# Changing a minibinder against YhcF, variant by variant

The target is YhcF, a GntR-family DNA-binding transcriptional regulator from Actinomycetes.

Target sequence (possibly one domain of the protein): MTTNGISISVNHASPVPPYEQLRVQLADLISIGRLTQGDRLPSVRQLASDLGLANNTVVRAYRELETAGLVKSRRGSGTQVVAPAATTDIKAKLAEHASSYAAAARQLNATDEETLAAIRHALACRDTP

Starting binder: SLSRAEIERLLREIDRLFPLLERLAEAEPGEDERERHEAAENAAVDRFYAVAARLLADVDDPEVRAELLRKREFVWKNN

Every structure and every effect on binding described here is computed, not measured.

## 1. Tyr49Trp/Glu73Asn

Predicted affinity falls, so the starting design remains the running best. On binder helix 2, Trp49 rests against target Pro17 and Pro18 just as tyrosine does, gaining no new partner for its extra bulk. On helix 3, the shorter Asn73 loses the glutamate's hydrogen bond to target His12 and hardly reaches that residue. Either change could be responsible.

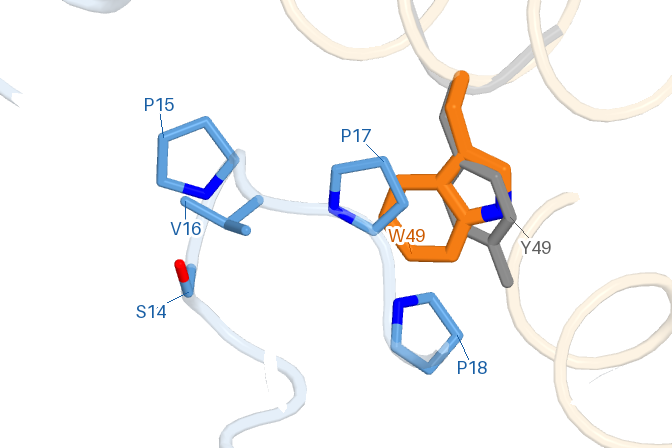
Tyr49Trp, with the old binder laid onto the new pose: old side chain gray, new one orange, and target Ser14 through Pro18 blue. Dashes in these pictures mark polar contacts in a single prediction; some don't hold up in repeat predictions, and the text doesn't count them.

## 2. Arg72Phe/Lys77Val

Computed binding goes down sharply. In the running best, Arg72 on binder helix 3 hydrogen-bonds to the backbone of target His12, while Lys77 only grazes the target's Gly52 to Ala54 loop. A phenylalanine side chain cannot make that bond, which may explain the loss, but the variant has no reliable pose to inspect.

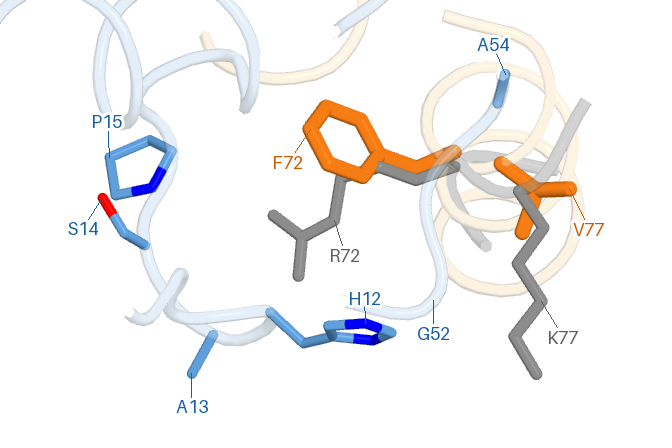
Arg72Phe/Lys77Val laid onto the earlier pose, near target His12 through Pro15, Gly52 and Ala54.

## 3. Asp46Asn/Tyr49Phe

Predicted affinity falls steeply, and the binder cannot be placed with confidence. Asp46, on binder helix 2, normally forms a salt bridge with target Arg60 and a hydrogen bond with target Tyr19. Asparagine keeps the shape but drops the charge. That seems the likelier cause, since Phe49 retains a ring for the target's prolines, although the changes are not tested separately.

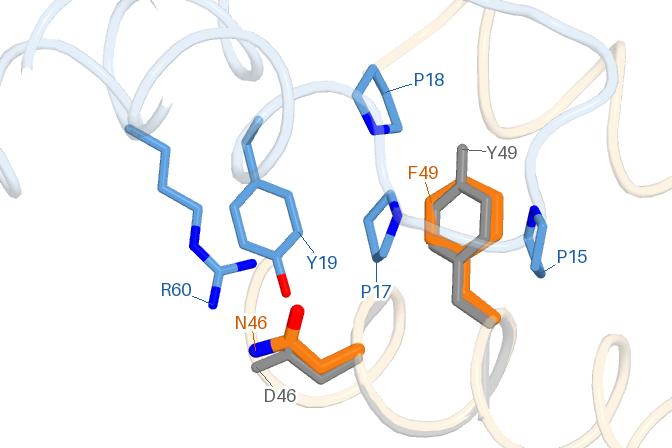
Asp46Asn/Tyr49Phe laid onto the earlier pose, near target Pro17, Pro18, Tyr19 and Arg60.

## 4. Glu38Met/Trp76Tyr

Computed binding holds about level, and neither change is kept. On binder helix 2, Met38 trades a salt bridge with target Arg63 for packing against target Val59 and Arg63. Binder Glu35 takes over the bridge, perhaps compensating.

On helix 3, Tyr76 preserves the tryptophan's packing with target Val10, His12, Pro18 and Leu53, loses Asn11, and hydrogen-bonds to the Leu51 backbone. Another large aromatic thus appears workable here. Binder Arg72 also moves its backbone bond from target His12 to Ala13.

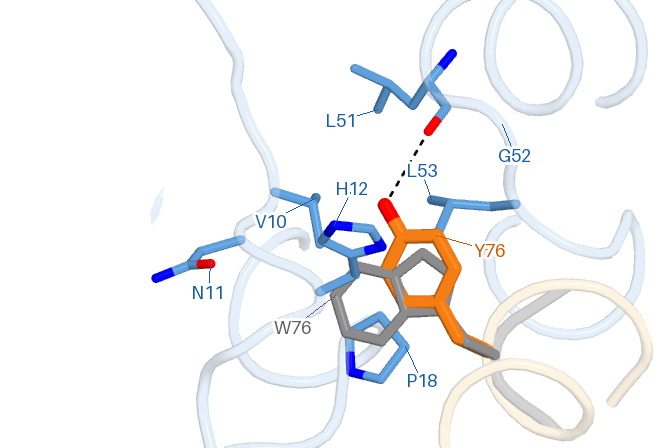
Trp76Tyr among target Val10 through His12, Pro18 and Leu51 through Leu53.

## 5. Asp46Ile/Arg72Trp

The result is a large fall in predicted affinity, with no dependable pose. Binder Ile46 cannot reproduce the aspartate's polar bonds to target Tyr19 and Arg60. Binder Trp72 puts a rigid ring where a flexible arginine reaches the target backbone. Helices 2 and 3 probably both lose an anchor.

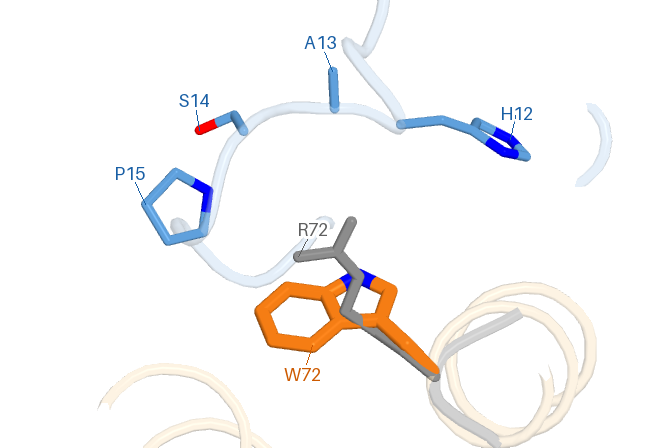
Arg72Trp laid onto the earlier pose, beside target His12 through Pro15.

## 6. Glu41Ile/Tyr49Ala

Predicted affinity rises, and this variant becomes the running best. The local contacts on binder helix 2 do not explain why: Ile41 only brushes target Asn56, as glutamate does, and Ala49 gives up packing on target Pro17 and Pro18 for a faint touch of Pro17.

The new contacts come from helix 3. Binder Arg72 shifts its backbone bond from target His12 to Ala13 and leans on Pro15. Binder Trp76 leaves target Val10 and Asn11 and gains a hydrogen bond to the Ser14 backbone. Removing the tyrosine may let this target loop settle differently, though Ile41 could contribute too.

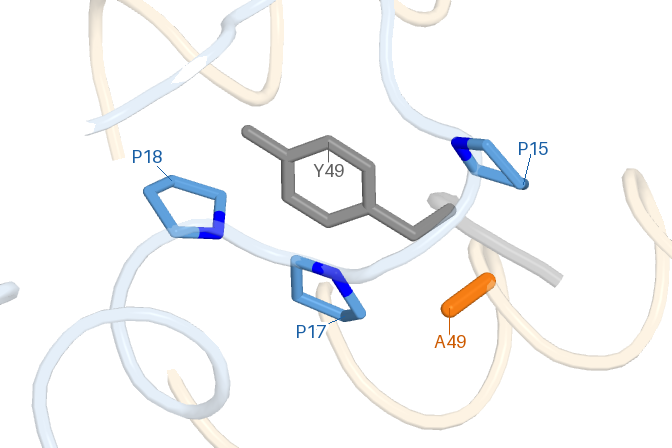
Tyr49Ala opposite target Pro15, Pro17 and Pro18.

## 7. Ala49Asp/Trp76Gln

Against the new running best, computed binding goes down a long way, and no convincing complex emerges. Besides bonding to target Ser14, binder Trp76 covers target His12 and Pro15 through Pro18. Glutamine can donate a hydrogen bond but lacks that broad surface. Binder Asp49 also brings a charge close to the nonpolar ring of target Pro17, another plausible cost.

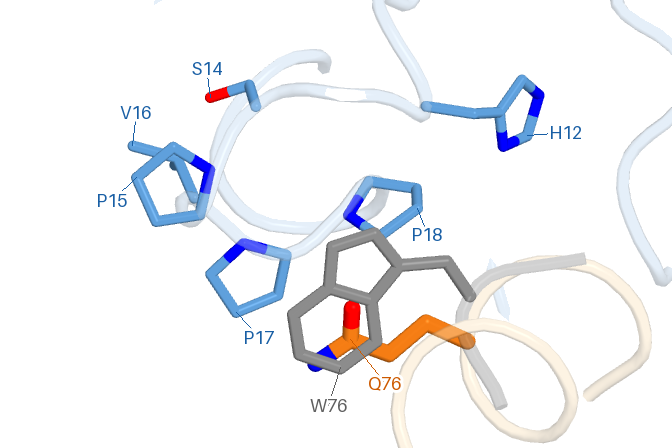
Trp76Gln beside target His12 and Ser14 through Pro18.

## 8. Asn42Arg/Arg72Ile

Predicted affinity falls heavily, leaving the pose uncertain. Asn42, on binder helix 2, ordinarily hydrogen-bonds to target Asn56 and lies against Arg60, which might repel an incoming arginine. On helix 3, isoleucine has no side-chain donor to replace Arg72's bond to the target Ala13 backbone.

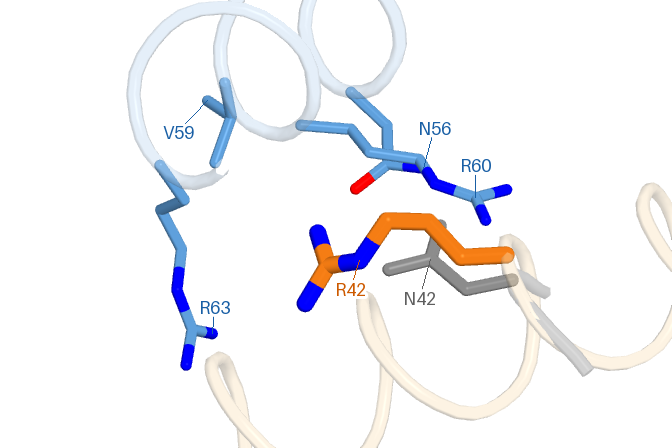
Asn42Arg laid onto the earlier pose, among target Asn56, Val59, Arg60 and Arg63.

## 9. Asn42Thr/Asp46Glu

Computed binding goes down markedly, and the new contacts cannot be read reliably. Binder Glu46 keeps the negative charge that pairs with target Arg60 but carries it one carbon farther out. The shorter, branched Thr42 may not reach target Asn56. Geometry seems to matter along with polarity on this stretch of helix 2.

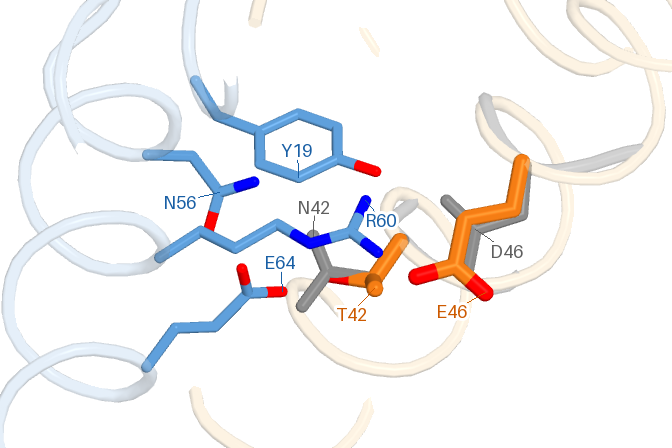
Asn42Thr/Asp46Glu laid onto the earlier pose, near target Tyr19, Asn56, Arg60 and Glu64.

## 10. Glu38Thr/Ala49Ser

With this pair, predicted affinity falls far and no clear pose remains. The contacts offer little explanation: in the running best, binder Glu38 only skims target Asn56 and Val59, and Ala49 scarcely meets target Pro17. Both replacements favor helices less than the originals, so helix 2 may be destabilized.

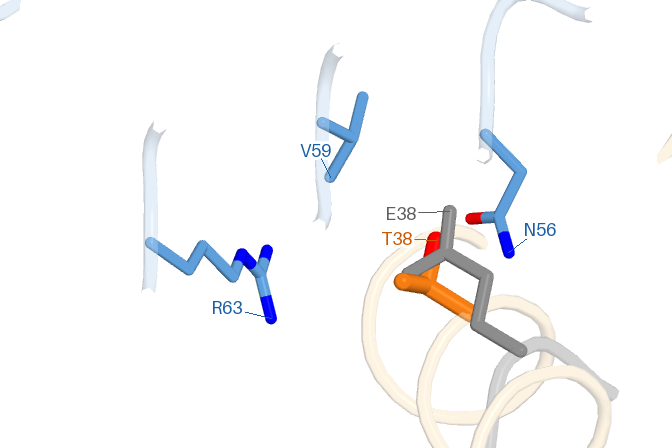
Glu38Thr near target Asn56, Val59 and Arg63.

## 11. Glu26Arg/Asp46Pro

Computed binding goes down severely, without a settled pose. Glu26, on binder helix 1, has no lasting contact with the target, so suspicion rests mainly on position 46. Proline there removes the carboxylate that engages target Tyr19 and Arg60 and, lacking a backbone NH, may also kink helix 2.

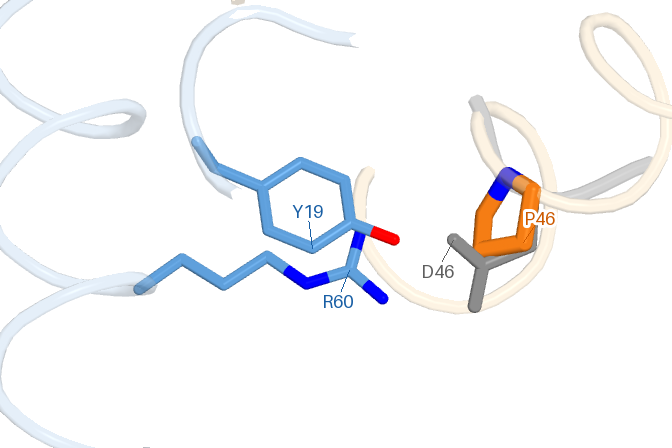
Asp46Pro laid onto the earlier pose, facing target Tyr19 and Arg60.

## 12. Trp76Ile/Lys77Leu

A steep fall in predicted affinity follows, and the binder's placement becomes doubtful. In the running best, both of these helix 3 residues press against target His12. The replacements are hydrophobic, but isoleucine offers neither a flat ring for the target loop nor an NH for its Ser14 backbone. Nonpolar character alone appears insufficient.

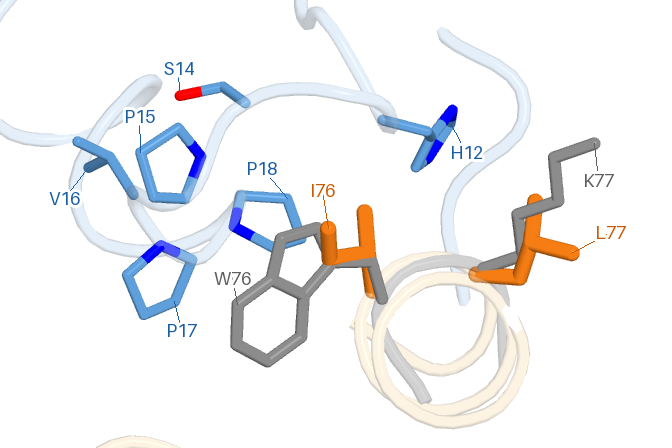
Trp76Ile/Lys77Leu laid onto the earlier pose, beside target His12 and Ser14 through Pro18.

## 13. Asp46Leu/Lys77His

Predicted affinity falls sharply, with no trustworthy complex. Binder Leu46 resembles aspartate in outline but can neither pair with target Arg60 nor hydrogen-bond to Tyr19. Binder His77 lacks the long, flexible chain that lysine lays against target His12. Both losses may contribute.

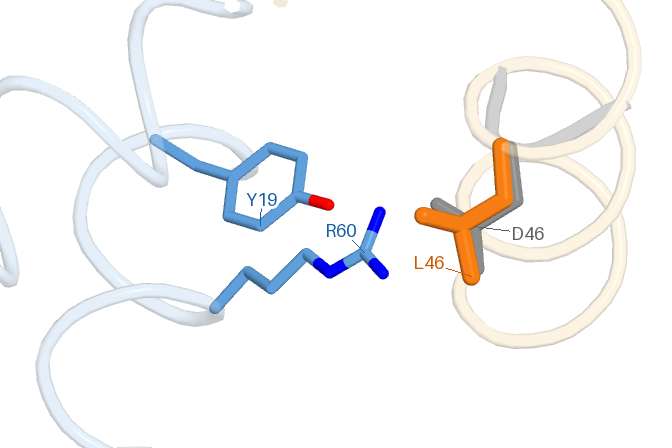
Asp46Leu laid onto the earlier pose, facing target Tyr19 and Arg60.

## 14. Asn42Glu/Asp46Trp

Here computed binding goes down greatly, and the pose is unresolved. Binder Trp46 puts a bulky, neutral ring where aspartate pairs with target Arg60. Glu42 supplies an acid one helical turn away, but this evidently does not rescue the design, and it may disturb the bond to target Asn56.

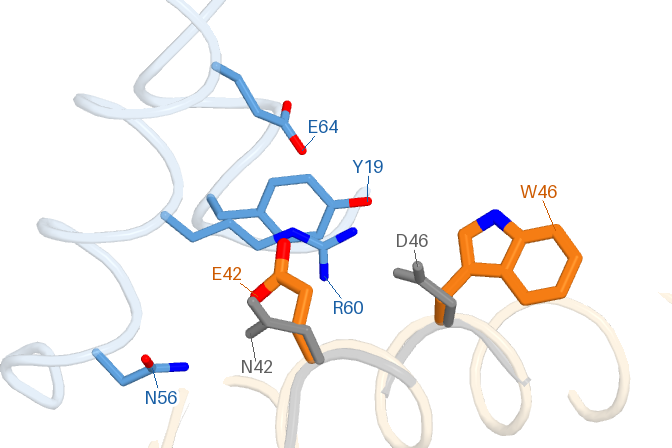
Asn42Glu/Asp46Trp laid onto the earlier pose, near target Tyr19, Asn56, Arg60 and Glu64.

## 15. Val45Pro/Lys77Ala

Predicted affinity falls by a wide margin, and no credible pose results. Binder Val45 has only glancing contact with target Tyr19 and Arg60, but a proline there could distort helix 2 right beside Asp46. Ala77 also removes most of the side chain that meets target His12.

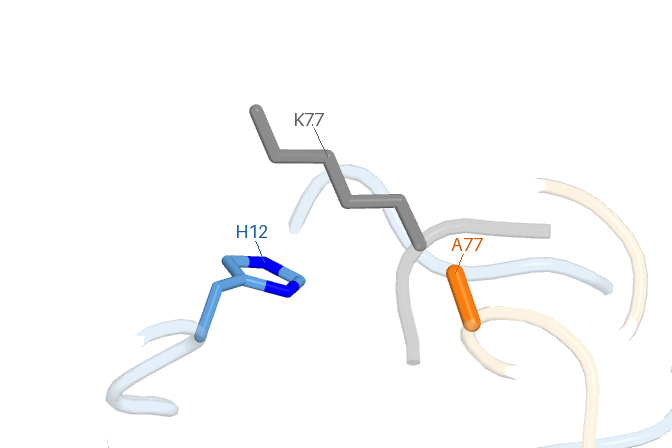
Lys77Ala next to target His12.

## 16. Asn42Ala/Ala49Leu

Computed binding goes far down, leaving the new contacts unknown. The methyl group of binder Ala42 cannot hydrogen-bond to target Asn56 and offers Arg60 little surface. Binder Leu49 returns bulk near target Pro17, where it could crowd the loop arrangement of the running best.

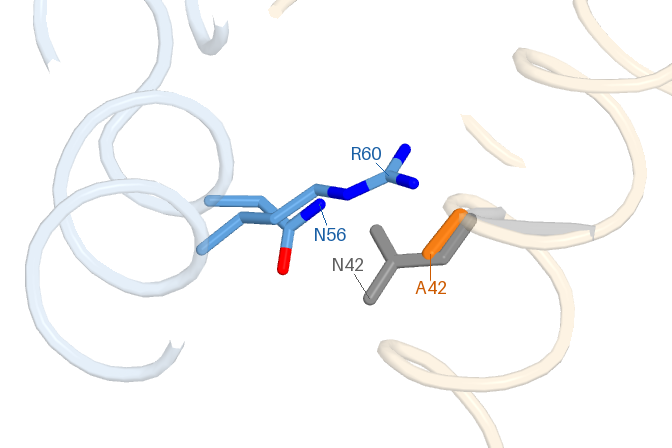
Asn42Ala laid onto the earlier pose, by target Asn56 and Arg60.

## 17. Lys77Gly/Asn78Ser

These changes bring a large fall in predicted affinity and an uncertain pose. Both sit at the end of binder helix 3. Glycine removes the lysine's packing against target His12 and may fray the helix next to Trp76. Binder Asn78 only grazes target Ala54, so it has less contact to lose.

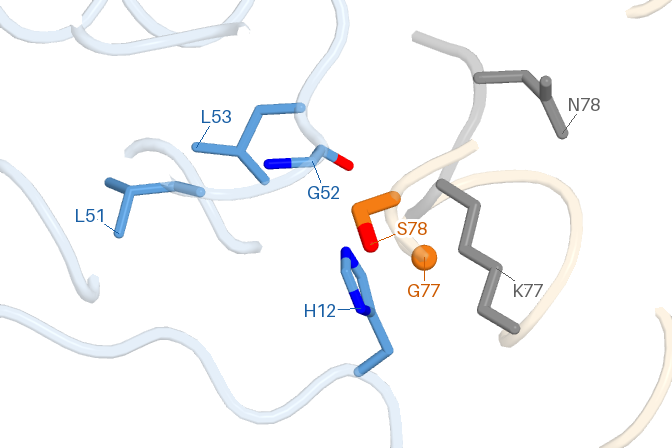
Lys77Gly/Asn78Ser laid onto the earlier pose, near target His12 and Leu51 through Leu53.

## 18. Asn42Asp/Ala49Val

Computed binding goes down steeply. Binder Asp42 stays against target Arg60 and gains salt bridges with Arg60 and Arg63, but loses the hydrogen bond to Asn56. Binder Val49, like alanine, hardly meets target Pro17. The lost bond, the cost of stripping water from a charge, or valine's poorer fit in a helix could each matter. Extra salt bridges do not guarantee higher predicted affinity.

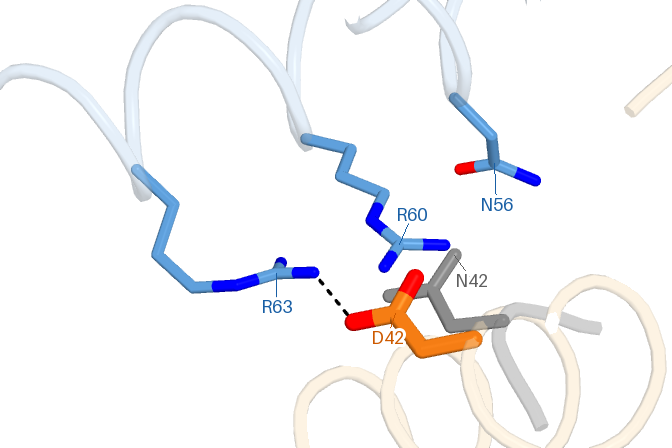
Asn42Asp among target Asn56, Arg60 and Arg63.

## 19. Glu38Phe/Asn42Trp

Predicted affinity rises, and both changes join the running best. Binder Phe38 packs against target Asn56 and Val59, which glutamate only skims. Binder Trp42 keeps a hydrogen bond to target Asn56 and extends the packing from Arg60 to Val59 and Arg63. Aromatic rings suit both valine and the long side chains of arginine, so better coverage of this target helix is a likely reason, though neither change can be credited alone.

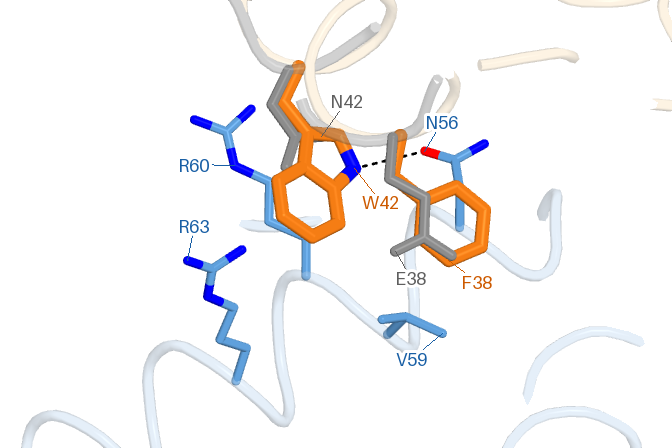
Glu38Phe/Asn42Trp against target Asn56, Val59, Arg60 and Arg63.

## The final design

The best design overall is variant 19, which carries Glu38Phe/Glu41Ile/Asn42Trp/Tyr49Ala. Its predicted affinity is far above that of the starting design, and its interface is modelled with confidence.

Final binder: SLSRAEIERLLREIDRLFPLLERLAEAEPGEDERERHFAAIWAAVDRFAAVAARLLADVDDPEVRAELLRKREFVWKNN

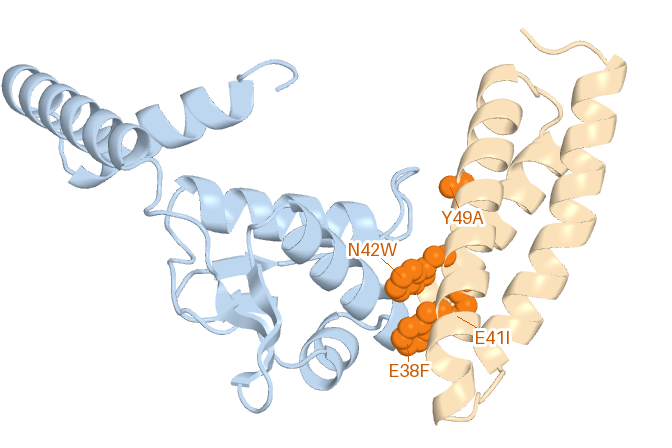
The whole final complex, with the target pale blue, the binder pale orange and side chains that differ from the start as orange spheres.

## What this target wants from a binder

The changes all come in pairs, so preferences at single positions are inferences.

Against the target helix from Asn56 to Arg63, the predictions favor aromatic packing combined with well-placed polar groups. Binder Phe38 and Ile41 cover target Asn56, while Trp42 bonds to it and spreads over Val59, Arg60 and Arg63. Binder position 46 appears to need a short acid: the final Asp46 retains its salt bridge to target Arg60, though not the Tyr19 bond, and every variant replacing it fares far worse, even with glutamate or asparagine.

Against the target loop from His12 to Pro18, the predictions favor a long hydrogen-bond donor at binder position 72 (arginine), a large aromatic with a donor at 76 (tryptophan, with tyrosine tolerated in the starting background), and lysine at 77 to lie along target His12. Alanine fares best at binder position 49. At the binder's tip, the Asn79 backbone adds a bond to target Thr57.

The predictions argue against prolines in binder helix 2, hydrophobic replacements for Arg72, non-aromatic residues at 76, shorter side chains at 77, and charged residues, alanine or threonine at 42.